# Fitting a minibinder to glia maturation factor gamma

The binder covers a helical surface of glia maturation factor gamma from Caligidae, along with a nearby strand and part of the N-terminal loop. Nonpolar side chains lie among charged and polar ones here. All structures and binding outcomes below are computed rather than measured.

Target sequence: MANEICTIDDELKSTLRSFRFGKSKSSSAIILKIDQKAQKVVVDEILEGITTEELLEEIPDHQPRFALYSFEMVHAADNRVSYPMCLIYFTPSGCQTELAFMYAGTKLSLVKEAQLTKVFEIRDLEEFTHEWLIEKLQK

Starting binder, a helical design of 93 residues: SREKRRMLRLMFQLMFDIDPDIEIDELSLDEQVRIFSEELGDPEEDVREYLKQFFDEDGKLDHDKVYEKFGKMYEDFADFKRSGLAEEYLRNR

Backbone model:
């Protein structure tokens, strides 16, 4: 019987943990998608040295995606630079209902696997900006 | 069981940002369809077609059918709750 909940295999788990806990500090992202037929989470793209706007350029308008994003944040008070790790769940309206449930459940699996505490959901891609992230991360 | 129902509510709250005061597992199919259609932005007929598989002949949610579909995620969720990440995730939402 096919399982509608998506598999995160050991290789992907290792990749996610290396990304989350690696010592290299940079503005980078792993874009993930669900292969619905295989019921697996797969890497769509790995991006290095990118801005928030460049990340958004790689997100399709009509399909869900996750982005595990190391965001370069300059703190106004002391000019310290940090790289908070965020999961961005891009979830456009009107996706097939079964796929939407798969993404919603996979979100929880990713949060657990990468031990994430900053998760943001974006339905309208125009909301996803550098300034928006600064505001969300200062809360 | 009560534990199963409580875990299912928390799971859906985490998946879909459902109002924690809503006892989603006690709602009728029609009520769940309205909530999930609004949450997903999907037509109610599509949501109903997917959700009806989880309901019994009496129109009540069959928790065993839900576990059959989401059993692995449910086990992962127990670990998620035990780690404290569920509470931290809700706090940060």
């Amino acid at each position: 019987m096919a399982n509608e909940i998506c598999t995160i295999d050991d290789e992907l788990k290792s990749t996610l943990r290396s990304f989350r806990f690696g010592k290299s500090k940079s503005s980078s992202a792993i874009i993930l998608k669900i292969d619905q037929k295989a019921q697996k989470v797969v890497v769509d793209e790995i991006l290095e040295g990118i801005t928030t706007e460049e990340l958004l350029e790689e997100i399709p308008d009509h399909q869900p995606r996750f982005a595990l994003y190391s965001f370069e944040m300059v703190h106004a008070a002391d000019n310290r630079v940090s790289y908070p790790m965020c999961l961005i769940y891009f979830t456009p309206s009107g996706c097939q209902t079964e796929l939407a449930f798969m993404y919603a459940g996979t979100k929880l699996s990713l949060v657990k696997e990468a031990q994430l505490t900053k998760v943001f959901e974006i339905r309208d891609l125009e909301e996803f900006t550098h300034e928006w992230l600064i505001e969300k991360l200062q809360k | 069981s009560r534990e199963k129902r409580r875990m299912l509510r928390l799971m859906f709250q985490l998946m879909f940002d459902i109002d924690p005061d809503i006892e989603i597992d006690e709602l009728s199919l029609d009520e769940q369809v309205r909530i999930f259609s609004e949450e997903l932005g999907d037509p109610e007929e599509d949501v109903r077609e997917y959700l009806k598989q989880f309901f019994d002949e009496d129109g009540k949610l069959d928790h065993d059918k839900v576990y059959e579909k989401f059993g692995k995620m449910y086990e992962d969720f127990a670990d998620f709750k035990r780690s404290g990440l569920a509470e931290e995730y809700l706090r940060n939402r």

Each mutant is built on the current lead, the best design so far, and compared with it.

## 1. Positions 14 and 80

With methionine in place of both Leu14 and Phe80, the mutant is predicted to be an improved binder. Met14 keeps a backbone hydrogen bond to target Lys107, and Met80 still lies against target Val111 and Lys112. Elsewhere, binder Leu85 and Asn92 gain contacts and Asp42 loses one. Neither change can be credited alone, and both carry forward.

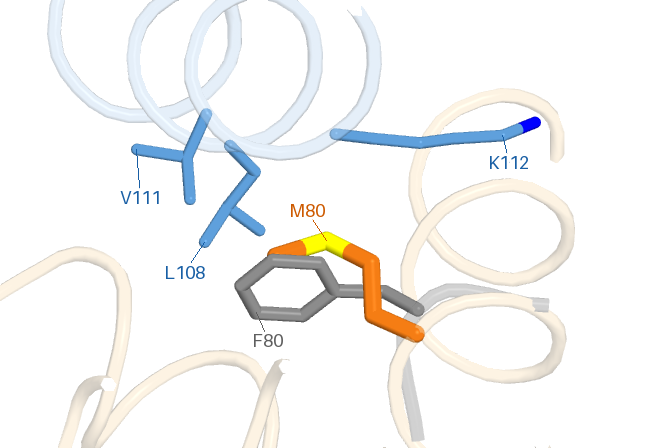
Methionine (orange) in place of Phe80 (gray), with target Leu108, Val111 and Lys112 in blue. Here and below, any dashes link polar atoms that lie close in one sampled model; the description keeps to bonds found in a majority of the models.

## 2. Positions 36 and 50

With methionine in place of Phe36 and leucine in place of Tyr50, the modelled interface binds far worse. Position 36 loses target Phe101, while Leu50 retains tyrosine's partners, target Thr97, Glu98 and Phe101. Removing two rings may leave that phenylalanine poorly covered.

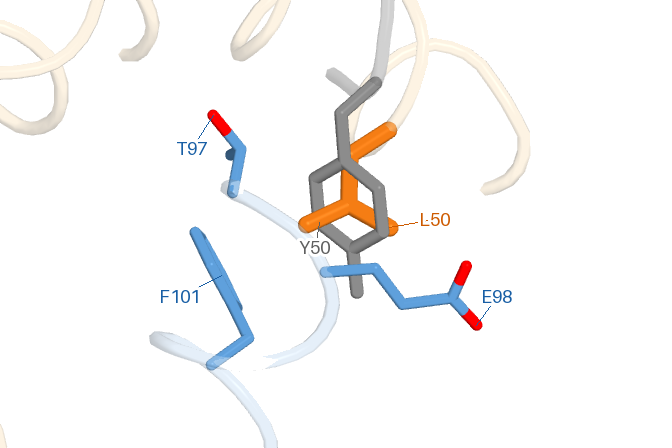
Leucine in place of Tyr50, with target Thr97, Glu98 and Phe101.

## 3. Positions 38 and 41

Tryptophan in place of Glu38 and leucine in place of Gly41 are predicted to render the binder less sticky. Position 38, in helix 2, loses its backbone hydrogen bond to target Arg123. Leu41 reaches target Ser93, but this binder loop may need glycine's flexibility.

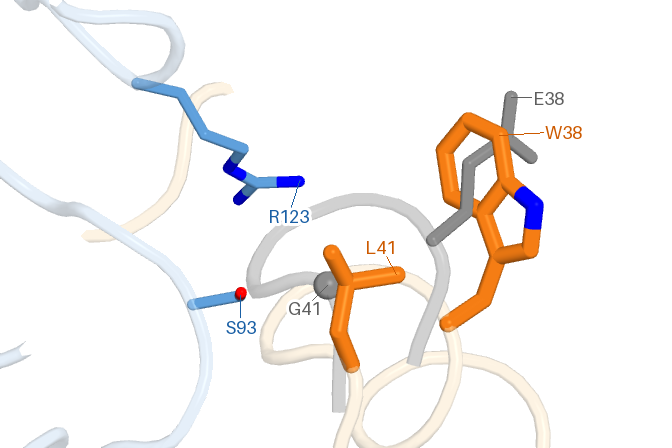
Leucine in place of Gly41 and tryptophan in place of Glu38, with target Ser93 and Arg123.

## 4. Positions 15 and 38

The mutant with tryptophan in place of Met15 and glutamine in place of Glu38 is expected to bind less strongly. Trp15 covers target Ala104, Gly105 and Leu108, as methionine does. Position 38 again loses its bond to target Arg123, which could contribute, as could tryptophan's bulk.

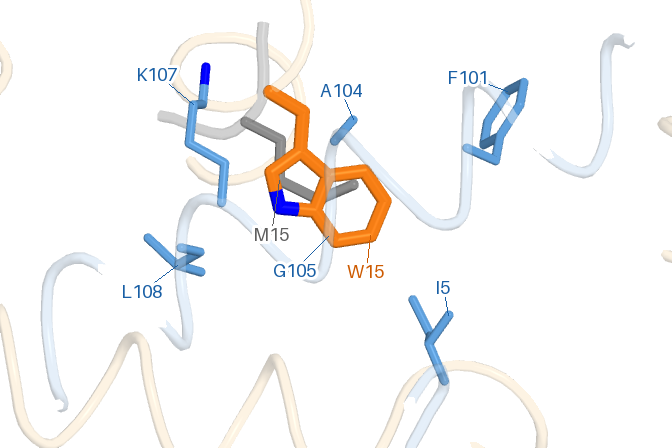
Tryptophan in place of Met15, with target Ala104, Gly105, Lys107 and Leu108.

## 5. Position 85

Glutamine in place of Leu85 has essentially no predicted effect. Helix 5 trades packing against target Val111 and Gln115 for a hydrogen bond to that valine's backbone, apparently an even exchange. The current lead keeps leucine.

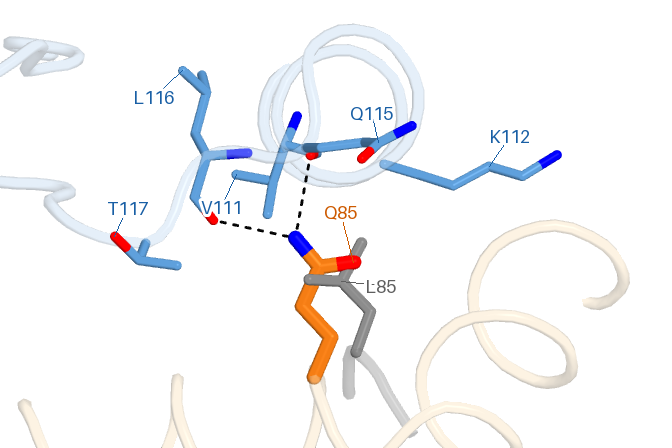
Glutamine in place of Leu85, with target Val111, Lys112 and Gln115.

## 6. Positions 50 and 68

With methionine in place of Tyr50 and valine in place of Glu68, the mutant is modelled as a compromised binder. Val68 gains a backbone hydrogen bond to target Asn3, and Met50 keeps tyrosine's partners, but binder Phe36 leaves target Phe101. A flexible chain at position 50 may fit less snugly than a ring.

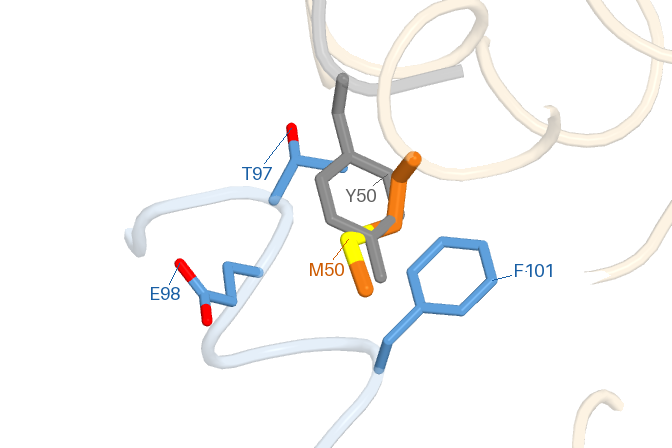
Methionine in place of Tyr50, with target Thr97, Glu98 and Phe101.

## 7. Position 76

With glutamine in place of Asp76, the computed interface binds about the same. Gln76 still hydrogen-bonds to target Ser109 and rests against target Lys112, although binder positions 76 and 79 both lose salt bridges to that lysine. Those charge pairs seem to add little. Aspartate stays.

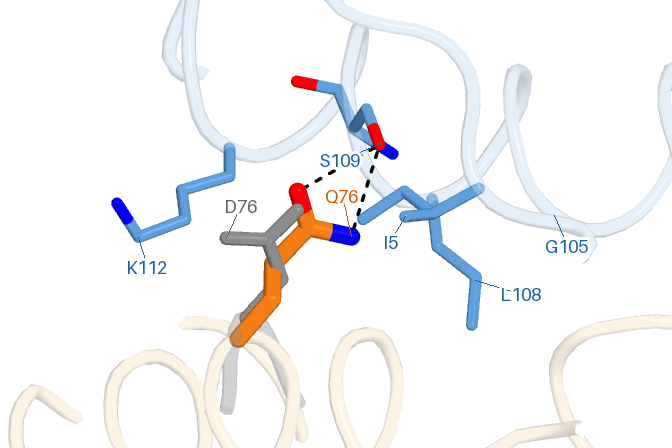
Glutamine in place of Asp76, with target Ser109 and Lys112.

## 8. Position 89

Phenylalanine in place of Tyr89 is predicted to leave the binder about as sticky. Removing the hydroxyl costs a hydrogen bond to target Lys107, but the ring still meets target Val111 and Val119 and adds Thr117. The hydroxyl looks dispensable, though the current lead retains it.

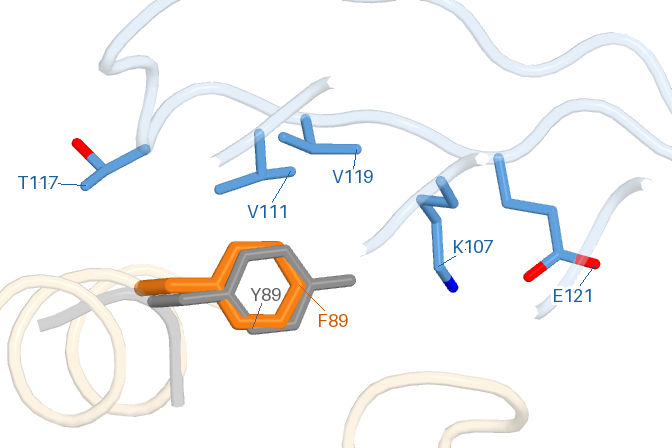
Phenylalanine in place of Tyr89, with target Lys107, Val111, Thr117 and Val119.

## 9. Positions 50 and 70

The mutant with phenylalanine in place of Tyr50 and aspartate in place of Phe70 is expected to bind far less strongly. Both original rings contact target Phe101. The mutant cannot be placed reliably, so its contacts are unknown, but burying a charge beside that nonpolar side chain would plausibly be costly.

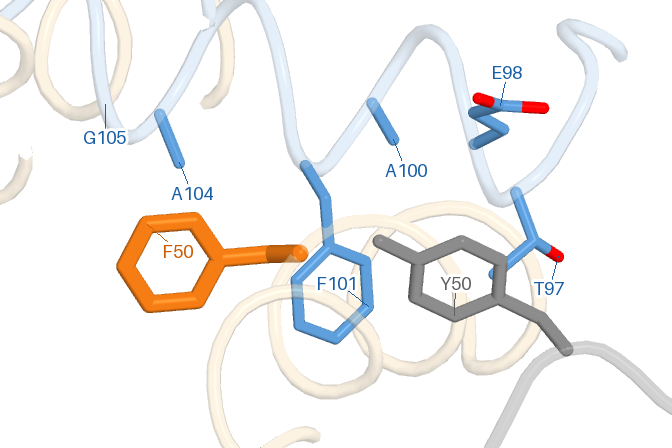
Phenylalanine in place of Tyr50, overlaid on the earlier design's pose, with target Thr97, Glu98 and Phe101.

## 10. Positions 36 and 40

Tyrosine in place of Phe36 with alanine in place of Leu40 is computed to be favorable. Both helix 2 positions largely withdraw from the target, so their own contacts do not explain the gain. The binder may settle differently: its Asp17 gains a salt bridge to target Lys107, despite nearing target Glu121, and its Gly41 pairs backbone to backbone with target Gly94. Both changes join the current lead.

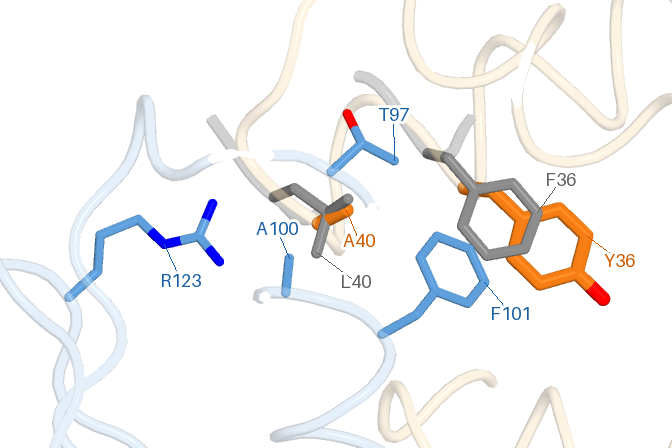
Alanine in place of Leu40 and tyrosine in place of Phe36, with target Ala100, Phe101 and Arg123.

## 11. Position 42

With glutamine in place of Asp42, the mutant is predicted to be equivalent to the current lead. This loop residue keeps its hydrogen bonds to target Thr97 and reaches target Cys95 and Ala100. Losing binder Gly41's backbone bond may offset those additions. Aspartate remains.

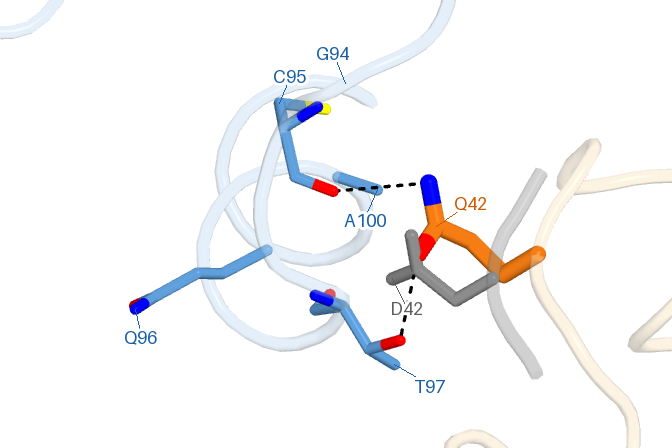
Glutamine in place of Asp42, with target Cys95, Thr97 and Ala100.

## 12. Position 73

With phenylalanine in place of Met73, the modelled interface binds better. Methionine touches target Ile5 and Gly105, while the ring also reaches target Cys6, Met102 and Thr106. It probably fills the space between the target's N-terminal loop and helix more completely. Binder Lys72 also gains a hydrogen bond to target Ser109. The change carries forward.

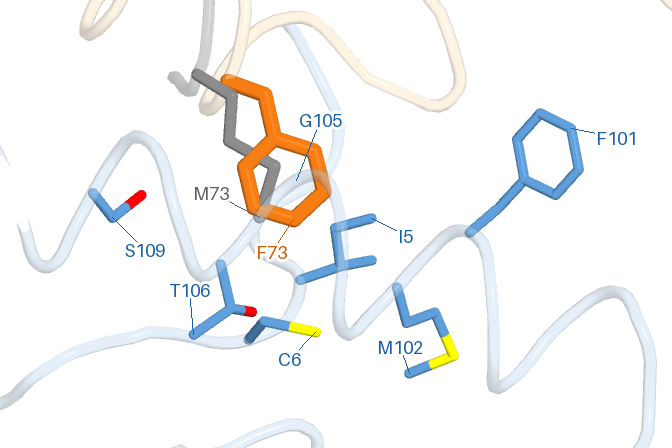
Phenylalanine in place of Met73, with target Ile5, Cys6, Met102, Gly105 and Thr106.

## 13. Position 68

Lysine in place of Glu68 leaves predicted stickiness roughly unchanged. Backbone hydrogen bonds to target Asn3 disappear, suggesting that this edge of the interface contributes little. The current lead keeps glutamate.

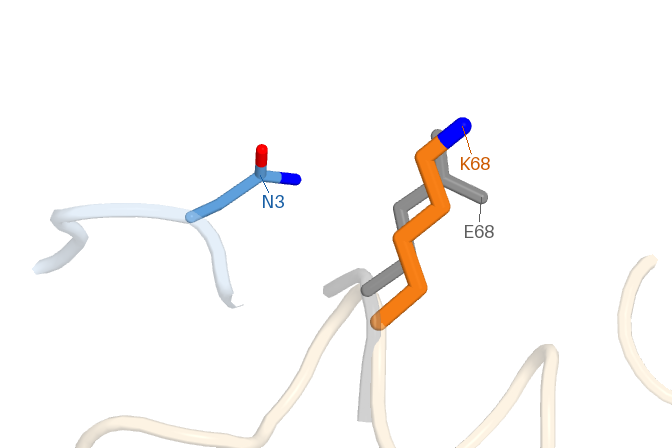
Lysine in place of Glu68, with target Asn3.

## 14. Position 70

The mutant with glutamine in place of Phe70 is expected to bind far less strongly. The original ring, on helix 4, sits against target Phe101, whereas glutamine only grazes target Ile5. This isolated change points to a need for nonpolar packing here, consistent with the aspartate in mutant 9.

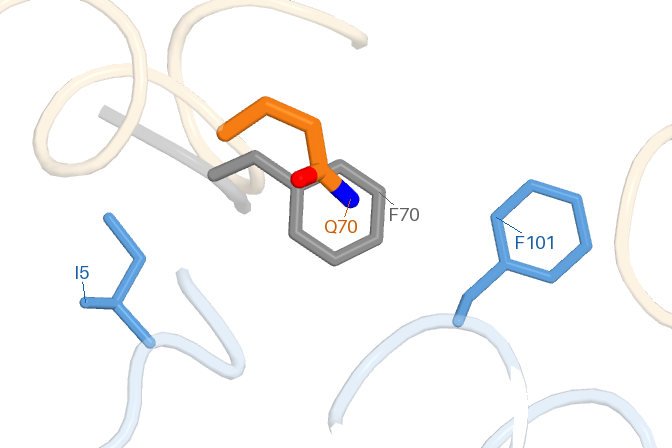
Glutamine in place of Phe70, with target Ile5 and Phe101.

## 15. Positions 42 and 46

Tryptophan in place of Asp42 with glutamine in place of Asp46 is computed to be strongly unfavorable. Position 42 exchanges its hydrogen bond to target Thr97 for packing against target Ala100 and Phe101. Gln46 bonds to the threonine instead, but that may not compensate for a bulky ring in the loop.

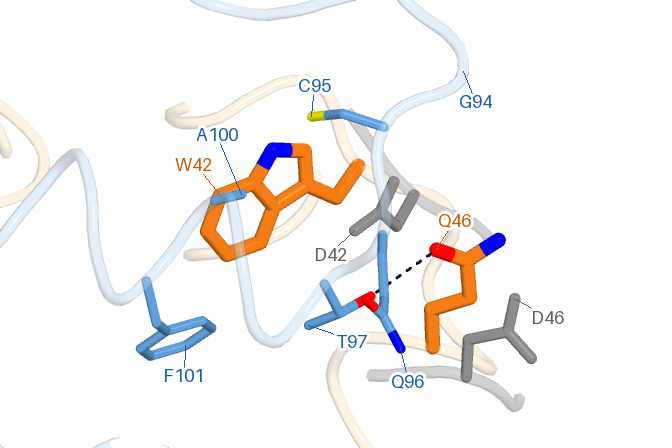
Tryptophan in place of Asp42 and glutamine in place of Asp46, with target Thr97, Ala100 and Phe101.

## 16. Positions 42 and 88

With leucine in place of Asp42 and tyrosine in place of Glu88, the mutant is predicted to be a poorer binder. Leu42 touches target Thr97 and Tyr88 touches target Thr117, but each loses the original hydrogen bond to its threonine. Either loss could matter.

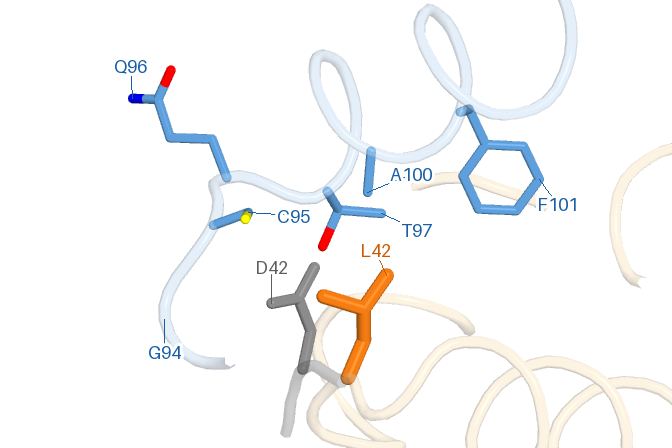
Leucine in place of Asp42, with target Thr97 and Ala100.

## 17. Position 40

With valine in place of Ala40, the modelled interface binds much as before. Valine restores contact with target Ala100 and Phe101, while binder Leu85 and Arg93 lose contacts. Extra packing here seems to bring no net benefit, and alanine stays.

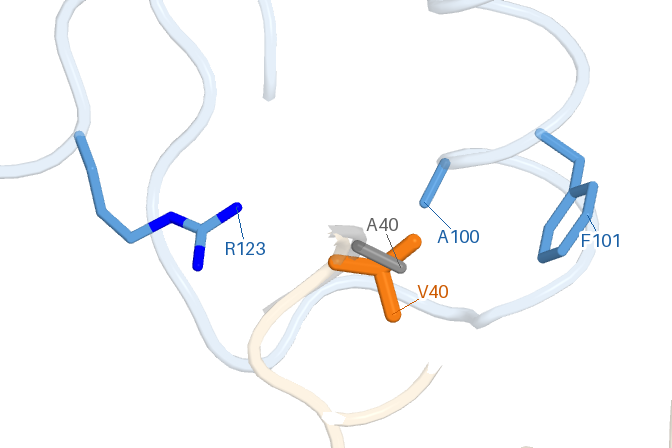
Valine in place of Ala40, with target Ala100, Phe101 and Arg123.

## What this target wants

The best design is mutant 12, predicted to bind far better than the start. It carries Met14, Tyr36, Ala40, Phe73 and Met80.

Final sequence: SREKRRMLRLMFQMMFDIDPDIEIDELSLDEQVRIYSEEAGDPEEDVREYLKQFFDEDGKLDHDKVYEKFGKFYEDFADMKRSGLAEEYLRNR

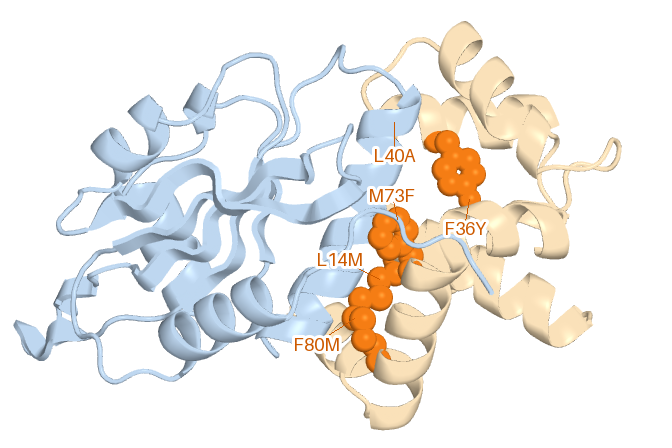
The final complex, with the target pale blue, the binder pale orange and side chains that differ from the start as orange spheres.

The predictions favor a nonpolar core over the target helix. Binder Phe12, Phe16, Tyr50, Leu51 and Phe70 surround target Phe101, Phe73 spans the target's helix and N-terminal loop, and methionines 11, 14, 15 and 80 cover target Leu108. Single changes support aromatic rings at binder positions 70 and 73, while the case for Tyr50 rests on paired changes.

At the rim, the predictions favor a side chain at binder position 42 that can hydrogen-bond to target Thr97. Position 40 can be small, and positions 68, 76, 85 and 89 tolerate the alternatives tried. The models argue most clearly against a polar residue at 70 and, more tentatively, against losing the ring at 50, replacing Glu38 or Gly41, or putting nonpolar bulk at 42.